Student: The target is regulatory protein E2 from Alphapapillomavirus.

Target sequence: TTPIVHLKGDANTLKCLRYRFKKHCTLYTAVSSTWHWTGHNVKHKSAIVTLTYDSEWQRDQFLSQVKIPKTITVSTGFMSIGGGTGGGSGGGS

Starting minibinder: DSSKELKALLEEVKKDVNAFLAKIEKKHKEEGEEIKIKVMLFVAVPPKGGPIVITAGVDKNVPEKDAEAIFNFLKKKFPGYEIEVIYPEEDQ

Here is the predicted structure of the unmutated complex.
């Protein structure tokens, strides 16, 4: 499993944050493009940006050093990949 | 302790979702379509201790009907959790 942070909020604010995160690039592994909601219980239009980390310690350092606006909801957790069991013949190693 | 619980939940979600995706893929195969569905699975906690959120990020090529099926499956299987299914949107 991979440690992650979800940033949820205004799409334009998140785009600006993704730009600012570049100067902190040693504190995360990857940052996603902006996601949009498609679920049945979507009551507010908001976007999601997800960052991945090499360790929970790296995530803790990121959160302690990077300022995130109060209007952005910060969620912490983990990710994994599901599905794709039939795709193993792709020759990768 | 919350990290251990989240990791265990993610493994359970992954197991159940893999089984469900296989059923969807089988149904498409019976209709003459060979598709492979990959999802990014997340479990996360909001900052003030709200409900754990289970999120499935699906490929843009996944039909809306299948994304809805995944949502309904997760909602039924994990009723104490908030469920989200999301599509990636490409930024310019």
């Amino acid at each position: 499993t991979t440690p992650i942070v979800h940033l949820k909020g205004d799409a334009n604010t998140l785009k600006c944050l993704r730009y600012r995160f570049k100067k902190h690039c040693t504190l995360y592994t990857a940052v996603s493009s902006t996601w949009h909601w498609t679920g049945h219980n979507v009551k507010h239009k908001s976007a999601i940006v997800t960052l991945t980390y090499d360790s929970e310690w790296q995530r803790d350092q990121f959160l302690s050093q990077v300022k995130i606006p109060k209007t952005i909801t910060v969620s912490t957790g983990f990710m994994s990949i599901g599905g794709g069991t039939g795709g193993g013949s792709g020759g990768g190693s | 302790d919350s990290s251990k619980e989240l990791k265990a939940l993610l493994e359970e979600v992954k197991k159940d979702v893999n089984a469900f995706l296989a059923k969807i893929e089988k149904k498409h195969k019976e209709e003459g379509e060979e598709i492979k569905i990959k999802v990014m699975l997340f479990v996360a906690v909001p900052p003030k201790g709200g409900p754990i959120v289970i999120t499935a990020g699906v490929d843009k090529n996944v039909p809306e009907k299948d994304a809805e099926a995944i949502f309904n499956f997760l909602k039924k299987k994990f009723p104490g959790y908030e469920i989200e299914v999301i599509y990636p949107e490409e930024d310019q």

All structures and outcomes here come from comparing computed models, not from measurements.

What is the net effect on binding of threonine in place of the binder's Val39 and leucine in place of Phe42?

Tutor: A predicted net loss. Phe42 lies against the target's Ile4, His6, Thr50 and Met79, and the smaller leucine no longer reaches His6. Thr39 adds a hydrogen bond to the backbone of target Gly82. Losing the ring may be the cost, but the two mutations aren't separated.

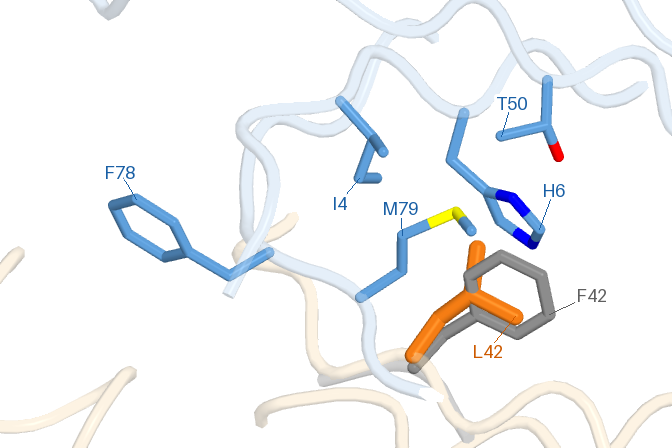
Leucine in place of Phe42 near target Ile4, His6 and Met79, with the old side chain gray, the new one orange and target residues blue. These views use one predicted model apiece and draw its polar contacts as dashes; the text counts only contacts that most of the models share.

Student: Would threonine in place of Ala44 make the binder better?

Tutor: Probably, yes. Alanine touches target Ser75, whereas threonine reaches His6 and Thr76, and the binder's Thr55 now meets that histidine too. A branched side chain suits a strand and seems to fill this space better. This mutant becomes the template for further mutations.

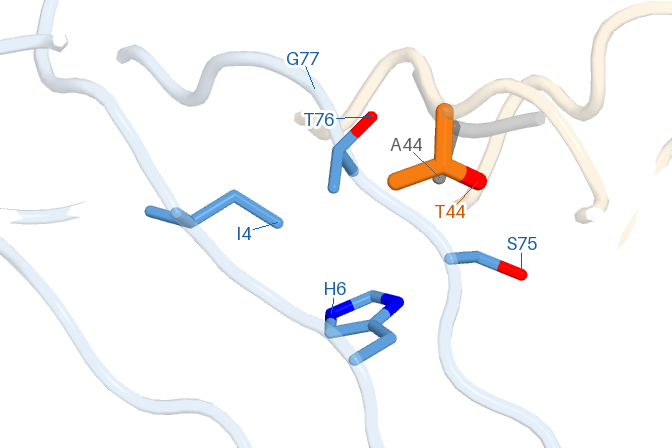
Threonine in place of Ala44, near target His6, Ser75 and Thr76.

Student: With leucine in place of Val85, how well does it bind?

Tutor: Probably about as well as before. Both residues rest against target Thr38 and pair with its backbone, though leucine loses a second hydrogen bond there. The template keeps valine.

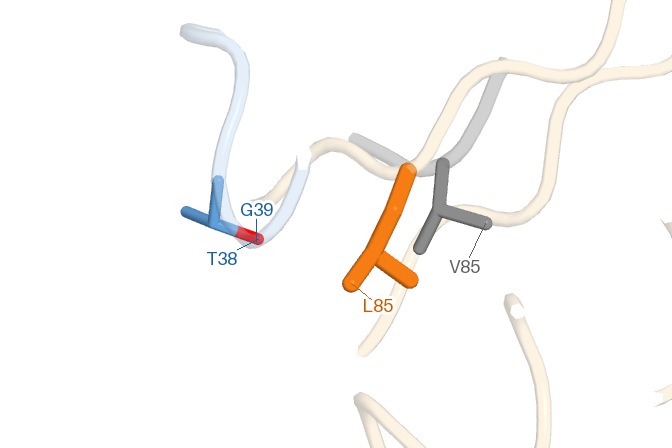
Leucine in place of Val85, near target Thr38 and Gly39.

Student: Does arginine in place of Leu21 help or hurt?

Tutor: Neither, in the prediction. Leu21, on the first helix, only grazes target Gly82 and Gly83, and arginine finds no lasting partner. Some hydrogen bonds to that stretch of the target disappear, at no evident cost.

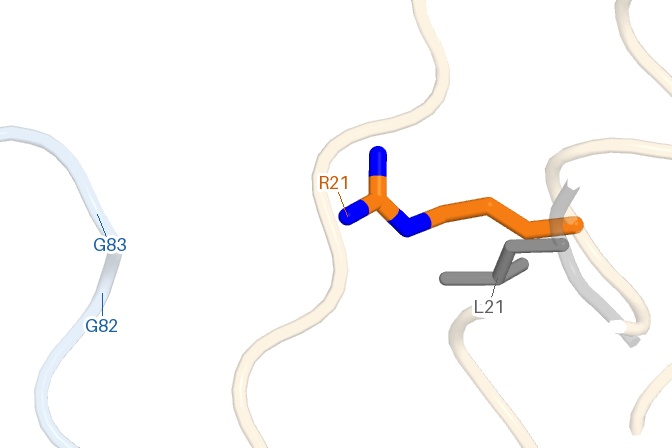
Arginine in place of Leu21, near target Gly82 and Gly83.

Student: What is the net effect of serine in place of Thr44 and leucine in place of Asp91?

Tutor: A net loss in predicted binding. Without threonine's methyl group, serine only brushes target His6 and Thr76. The binder also loses Thr55's contact with that histidine and hydrogen bonds to target Trp37 and Thr38. Loop position 91 hardly meets the target either way, so serine is the likelier cause.

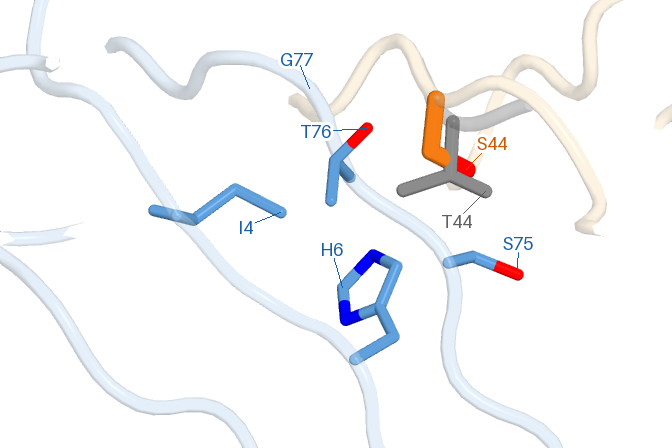
Serine in place of Thr44, near target His6 and Thr76.

Student: Would glutamine in place of Pro46 improve the binder?

Tutor: Probably not; it looks unchanged. Proline, at the end of the first strand, skims target Ser75. Glutamine picks up target Thr73, but the binder's Pro47 lets go of it, which may amount to an even trade.

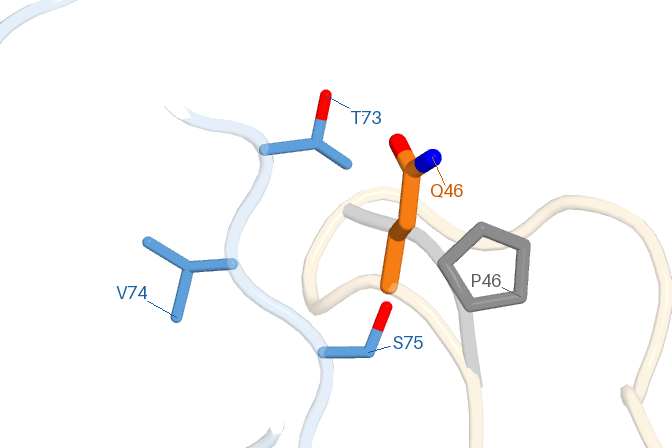
Glutamine in place of Pro46, near target Thr73 and Ser75.

Student: How well does it bind with arginine in place of Leu10?

Tutor: Probably less well than before. From the first helix, Leu10 nestles among the target's Thr1, Phe78, Met79 and Ser80. Arginine keeps those neighbors and hydrogen-bonds to Thr1, but the binder's Lys14 loses its bond to target Ser80. A charge is plausibly unwelcome in this partly greasy spot.

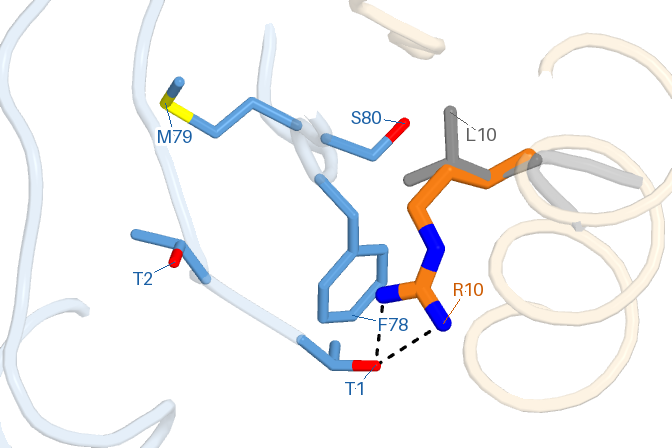
Arginine in place of Leu10, near target Thr1, Phe78, Met79 and Ser80.

Student: Do leucine in place of Pro47 and lysine in place of Tyr87 help or hurt?

Tutor: They are predicted to help. Unlike proline, leucine has a backbone NH to donate, and this loop residue now pairs with target Val74 and lies against Val74 and Thr76 instead of Thr73. Lys87 keeps the backbone bond to target His36 and the contact with Thr38, but gives up tyrosine's packing with His36 and Trp37. Elsewhere, binder Phe42 gains target Trp35, and binder Glu89 forms a salt bridge with target Lys15. The longer strand pairing is an appealing explanation, though neither mutation is tested alone. Both enter the template.

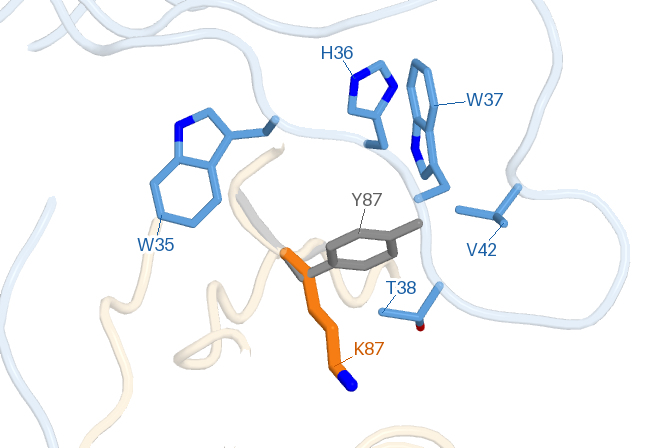
Lysine in place of Tyr87, near target His36, Trp37 and Thr38.

Student: What does glycine in place of Glu89 do to binding overall?

Tutor: No net effect is predicted. That salt bridge goes, as do side-chain contacts with target Thr34 and His36, while the backbone bond to Thr34 stays. Charge pairs on loops often contribute little because water competes for them, which may apply here.

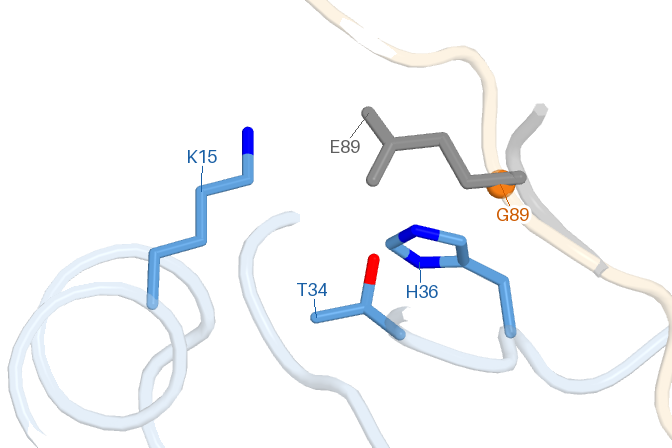
Glycine in place of Glu89, near target Lys15, Thr34 and His36.

Student: Would the binder be better with serine in place of Val43, isoleucine in place of Glu84 and glutamine in place of Val85?

Tutor: Probably not; it looks worse. Isoleucine still touches target Trp37, but cannot make glutamate's hydrogen bond to it or the salt bridge to target Lys8. Ser43 and Gln85 keep their backbone pairing, and glutamine adds a bond to target Thr38. Packing against target Trp35 and Trp37 also thins elsewhere. Losing the charge, or two strand-favoring valines, could be responsible.

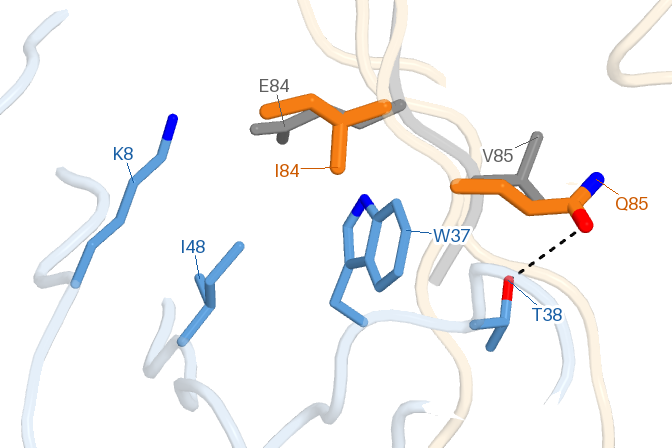
Isoleucine in place of Glu84 and glutamine in place of Val85, near target Lys8, Trp37 and Thr38.

Student: How does it bind with proline in place of Phe42 and alanine in place of Thr44?

Tutor: Probably far less well. Proline retains only target His6, abandoning Ile4, Trp35, Thr50 and Met79, and its constrained backbone fits poorly within a strand. Alanine falls back from target His6 and Thr76 to Ser75, undoing the earlier gain. Together they appear to hollow out the middle of the interface.

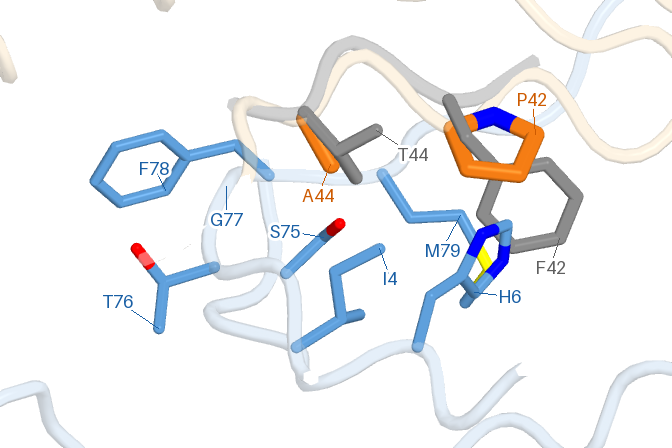
Proline in place of Phe42 and alanine in place of Thr44, near target Ile4, His6, Thr76 and Met79.

Student: Does it help or hurt to put alanine in place of Leu10, phenylalanine in place of Leu41 and leucine in place of Val85?

Tutor: It hurts predicted binding. Alanine is too short to keep leucine's hold on target Thr1, Phe78, Met79 and Ser80, and binder Lys14 again loses its hydrogen bond. Phe41 adds contacts with target Ile81 and Gly82, while Leu85 stays paired with target Thr38. Since Leu85 alone was neutral on an earlier template, and Phe41 gains packing, suspicion falls on Ala10.

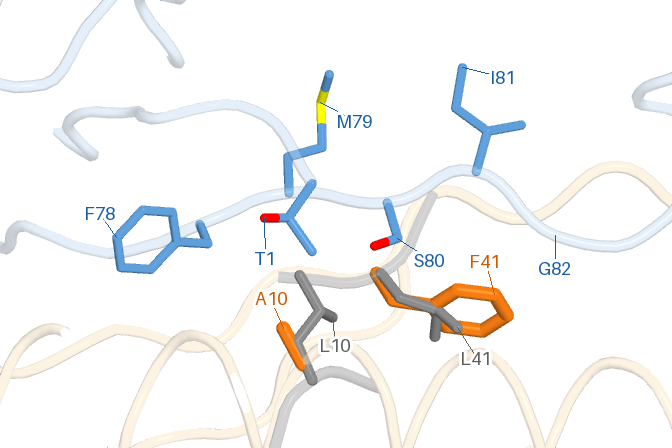
Alanine in place of Leu10 and phenylalanine in place of Leu41, near target Phe78, Ser80 and Gly82.

Student: And the net effect of phenylalanine in place of Leu41 by itself?

Tutor: None is predicted. The backbone bond to target Ser80 holds and the ring reaches Gly82, but binder Val39 slips off that glycine and Thr44 off target His6. This strengthens the case against Ala10 in the previous mutant.

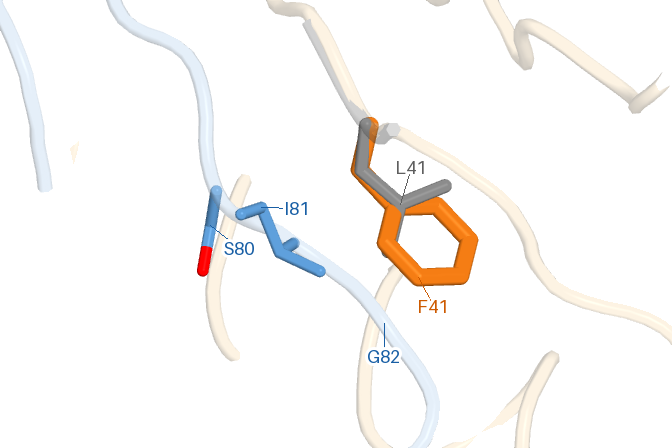
Phenylalanine in place of Leu41, near target Ser80, Ile81 and Gly82.

Student: Would phenylalanine in place of Leu6, isoleucine in place of Leu10 and methionine in place of Ile86 be an improvement?

Tutor: Probably not; the mutant looks worse. Phe6 meets target Phe78 as leucine did, but Ile10 loses target Thr1 and Phe78. On the third strand, Met86 keeps target Trp35 and Ile48 while losing His36 and Trp37. All three remain hydrophobic, so shape seems to matter, although no single mutation can be blamed.

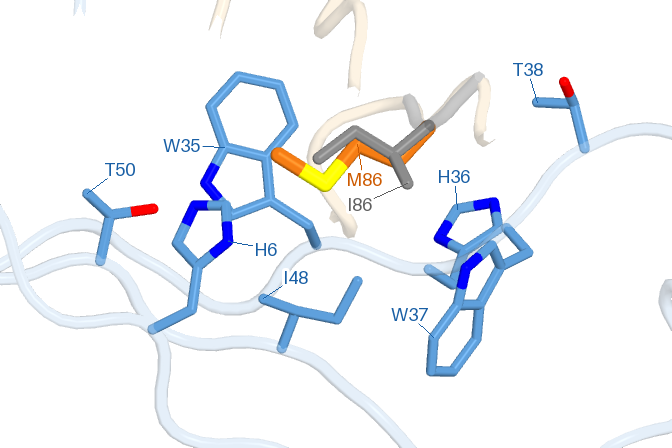
Methionine in place of Ile86, near target Trp35, His36, Trp37 and Ile48.

Student: With glutamine in place of Lys38, how well does it bind?

Tutor: Probably much as before. This first-strand residue trades a contact with target Gly84 for one with Ile81, and the positive charge appears dispensable.

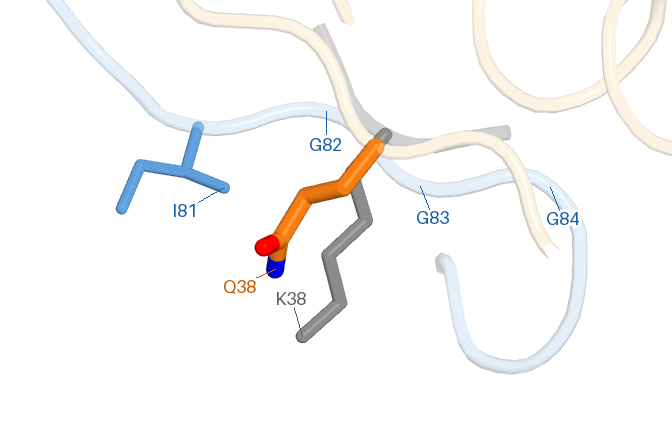
Glutamine in place of Lys38, near target Ile81 and Gly84.

Student: Do alanine in place of Lys87 and serine in place of Glu90 help or hurt?

Tutor: Neither, as modelled. Alanine loses the contact with target Thr38 but preserves the backbone bond to His36, and loop position 90 has no stable partner either way. Position 87 seems to work mainly through its backbone.

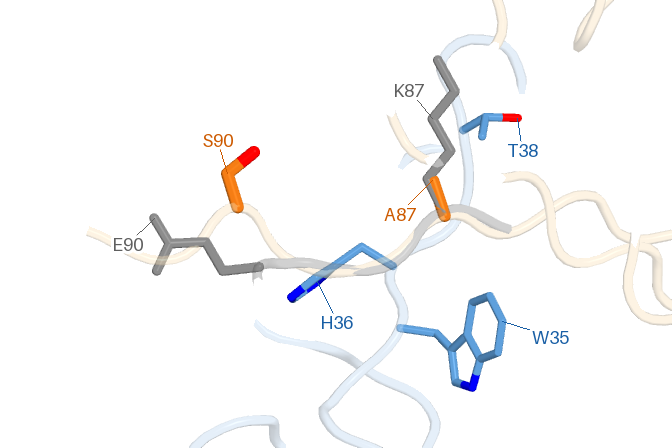
Alanine in place of Lys87 and serine in place of Glu90, with target Trp35, His36 and Thr38.

Student: What is the net effect of aspartate in place of Pro46?

Tutor: No expected change in binding. Like proline, aspartate only skirts the target around Val74 and Ser75. As with glutamine earlier, this side chain seems to matter little.

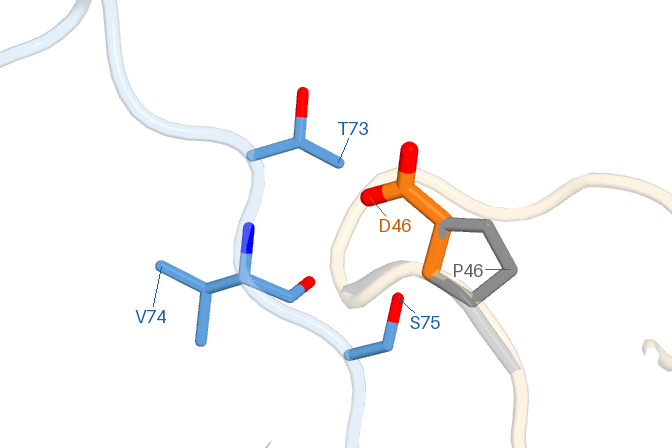
Aspartate in place of Pro46, near target Thr73, Val74 and Ser75.

Student: Would tryptophan in place of Phe42 make the binder better?

Tutor: Probably not; it looks worse. Tryptophan keeps all of phenylalanine's neighbors and adds a hydrogen bond to target His6, so the contacts don't explain the loss. Perhaps the larger ring fits less comfortably.

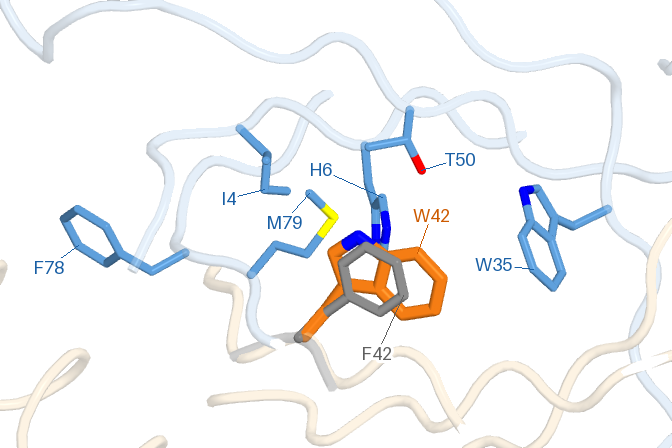
Tryptophan in place of Phe42, near target Ile4, His6, Trp35, Thr50 and Met79.

Student: How well does it bind with serine in place of Asp1, arginine in place of Lys29 and glycine in place of Glu89?

Tutor: Probably better than before, so all three join the template. Positions 1 and 29, at the binder's tip and on its first helix, make no lasting target contact before or after. Gly89 keeps the backbone bond to target Thr34 and drops the salt bridge to Lys15, just as it did alone, when it was neutral. The contacts leave this gain unexplained.

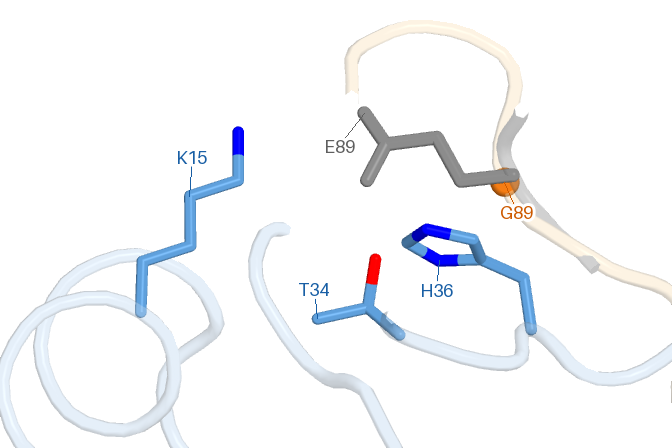
Glycine in place of Glu89, beside target Lys15, Thr34 and His36.

Student: Which design comes out best overall?

Tutor: That template, which is predicted to bind far better than the start, with a confidently modelled interface. It carries Ser1, Arg29, Thr44, Leu47, Lys87 and Gly89.

Final sequence: SSSKELKALLEEVKKDVNAFLAKIEKKHREEGEEIKIKVMLFVTVPLKGGPIVITAGVDKNVPEKDAEAIFNFLKKKFPGYEIEVIKPGEDQ

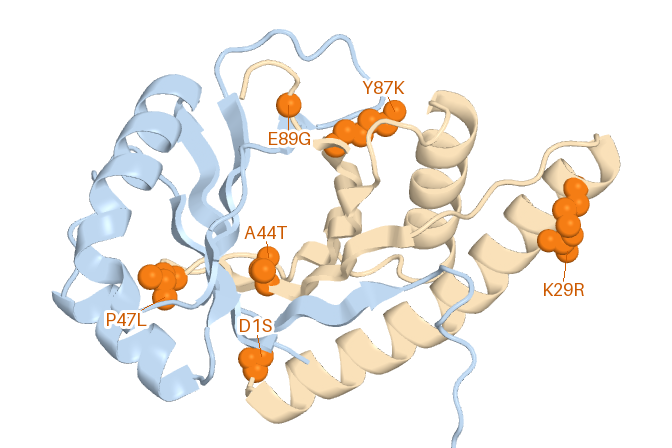
The final complex, with the target pale blue, the binder pale orange and side chains that differ from the start as orange spheres.

Student: So what does this target want from a binder?

Tutor: The predictions favor backbone pairing along two edges. Binder residues 37, 39, 41, 43, 45 and 47 follow the target from Gly84 back to Val74, while 85, 87 and 89 pair with target Thr38, His36 and Thr34.

On that frame, they favor closely fitted side chains: phenylalanine at 42 against target Ile4, His6, Thr50 and Met79, threonine at 44 against target His6 and Thr76, and leucine at 10 beside target Phe78. Evidence from combined mutations also supports leucine at 47 to extend the pairing, isoleucine at 86 against target Trp35 and Trp37, and glutamate at 84 opposite target Lys8. Binder positions 21, 38, 41, 46, 87 and 89 look more forgiving.

The predictions argue against a charged or tiny residue at 10, anything smaller than threonine at 44, and leucine, tryptophan or especially proline at 42, though several of these appear only alongside other mutations. An added hydrogen bond is no guarantee of a predicted gain when it means replacing a hydrophobic side chain that already fits.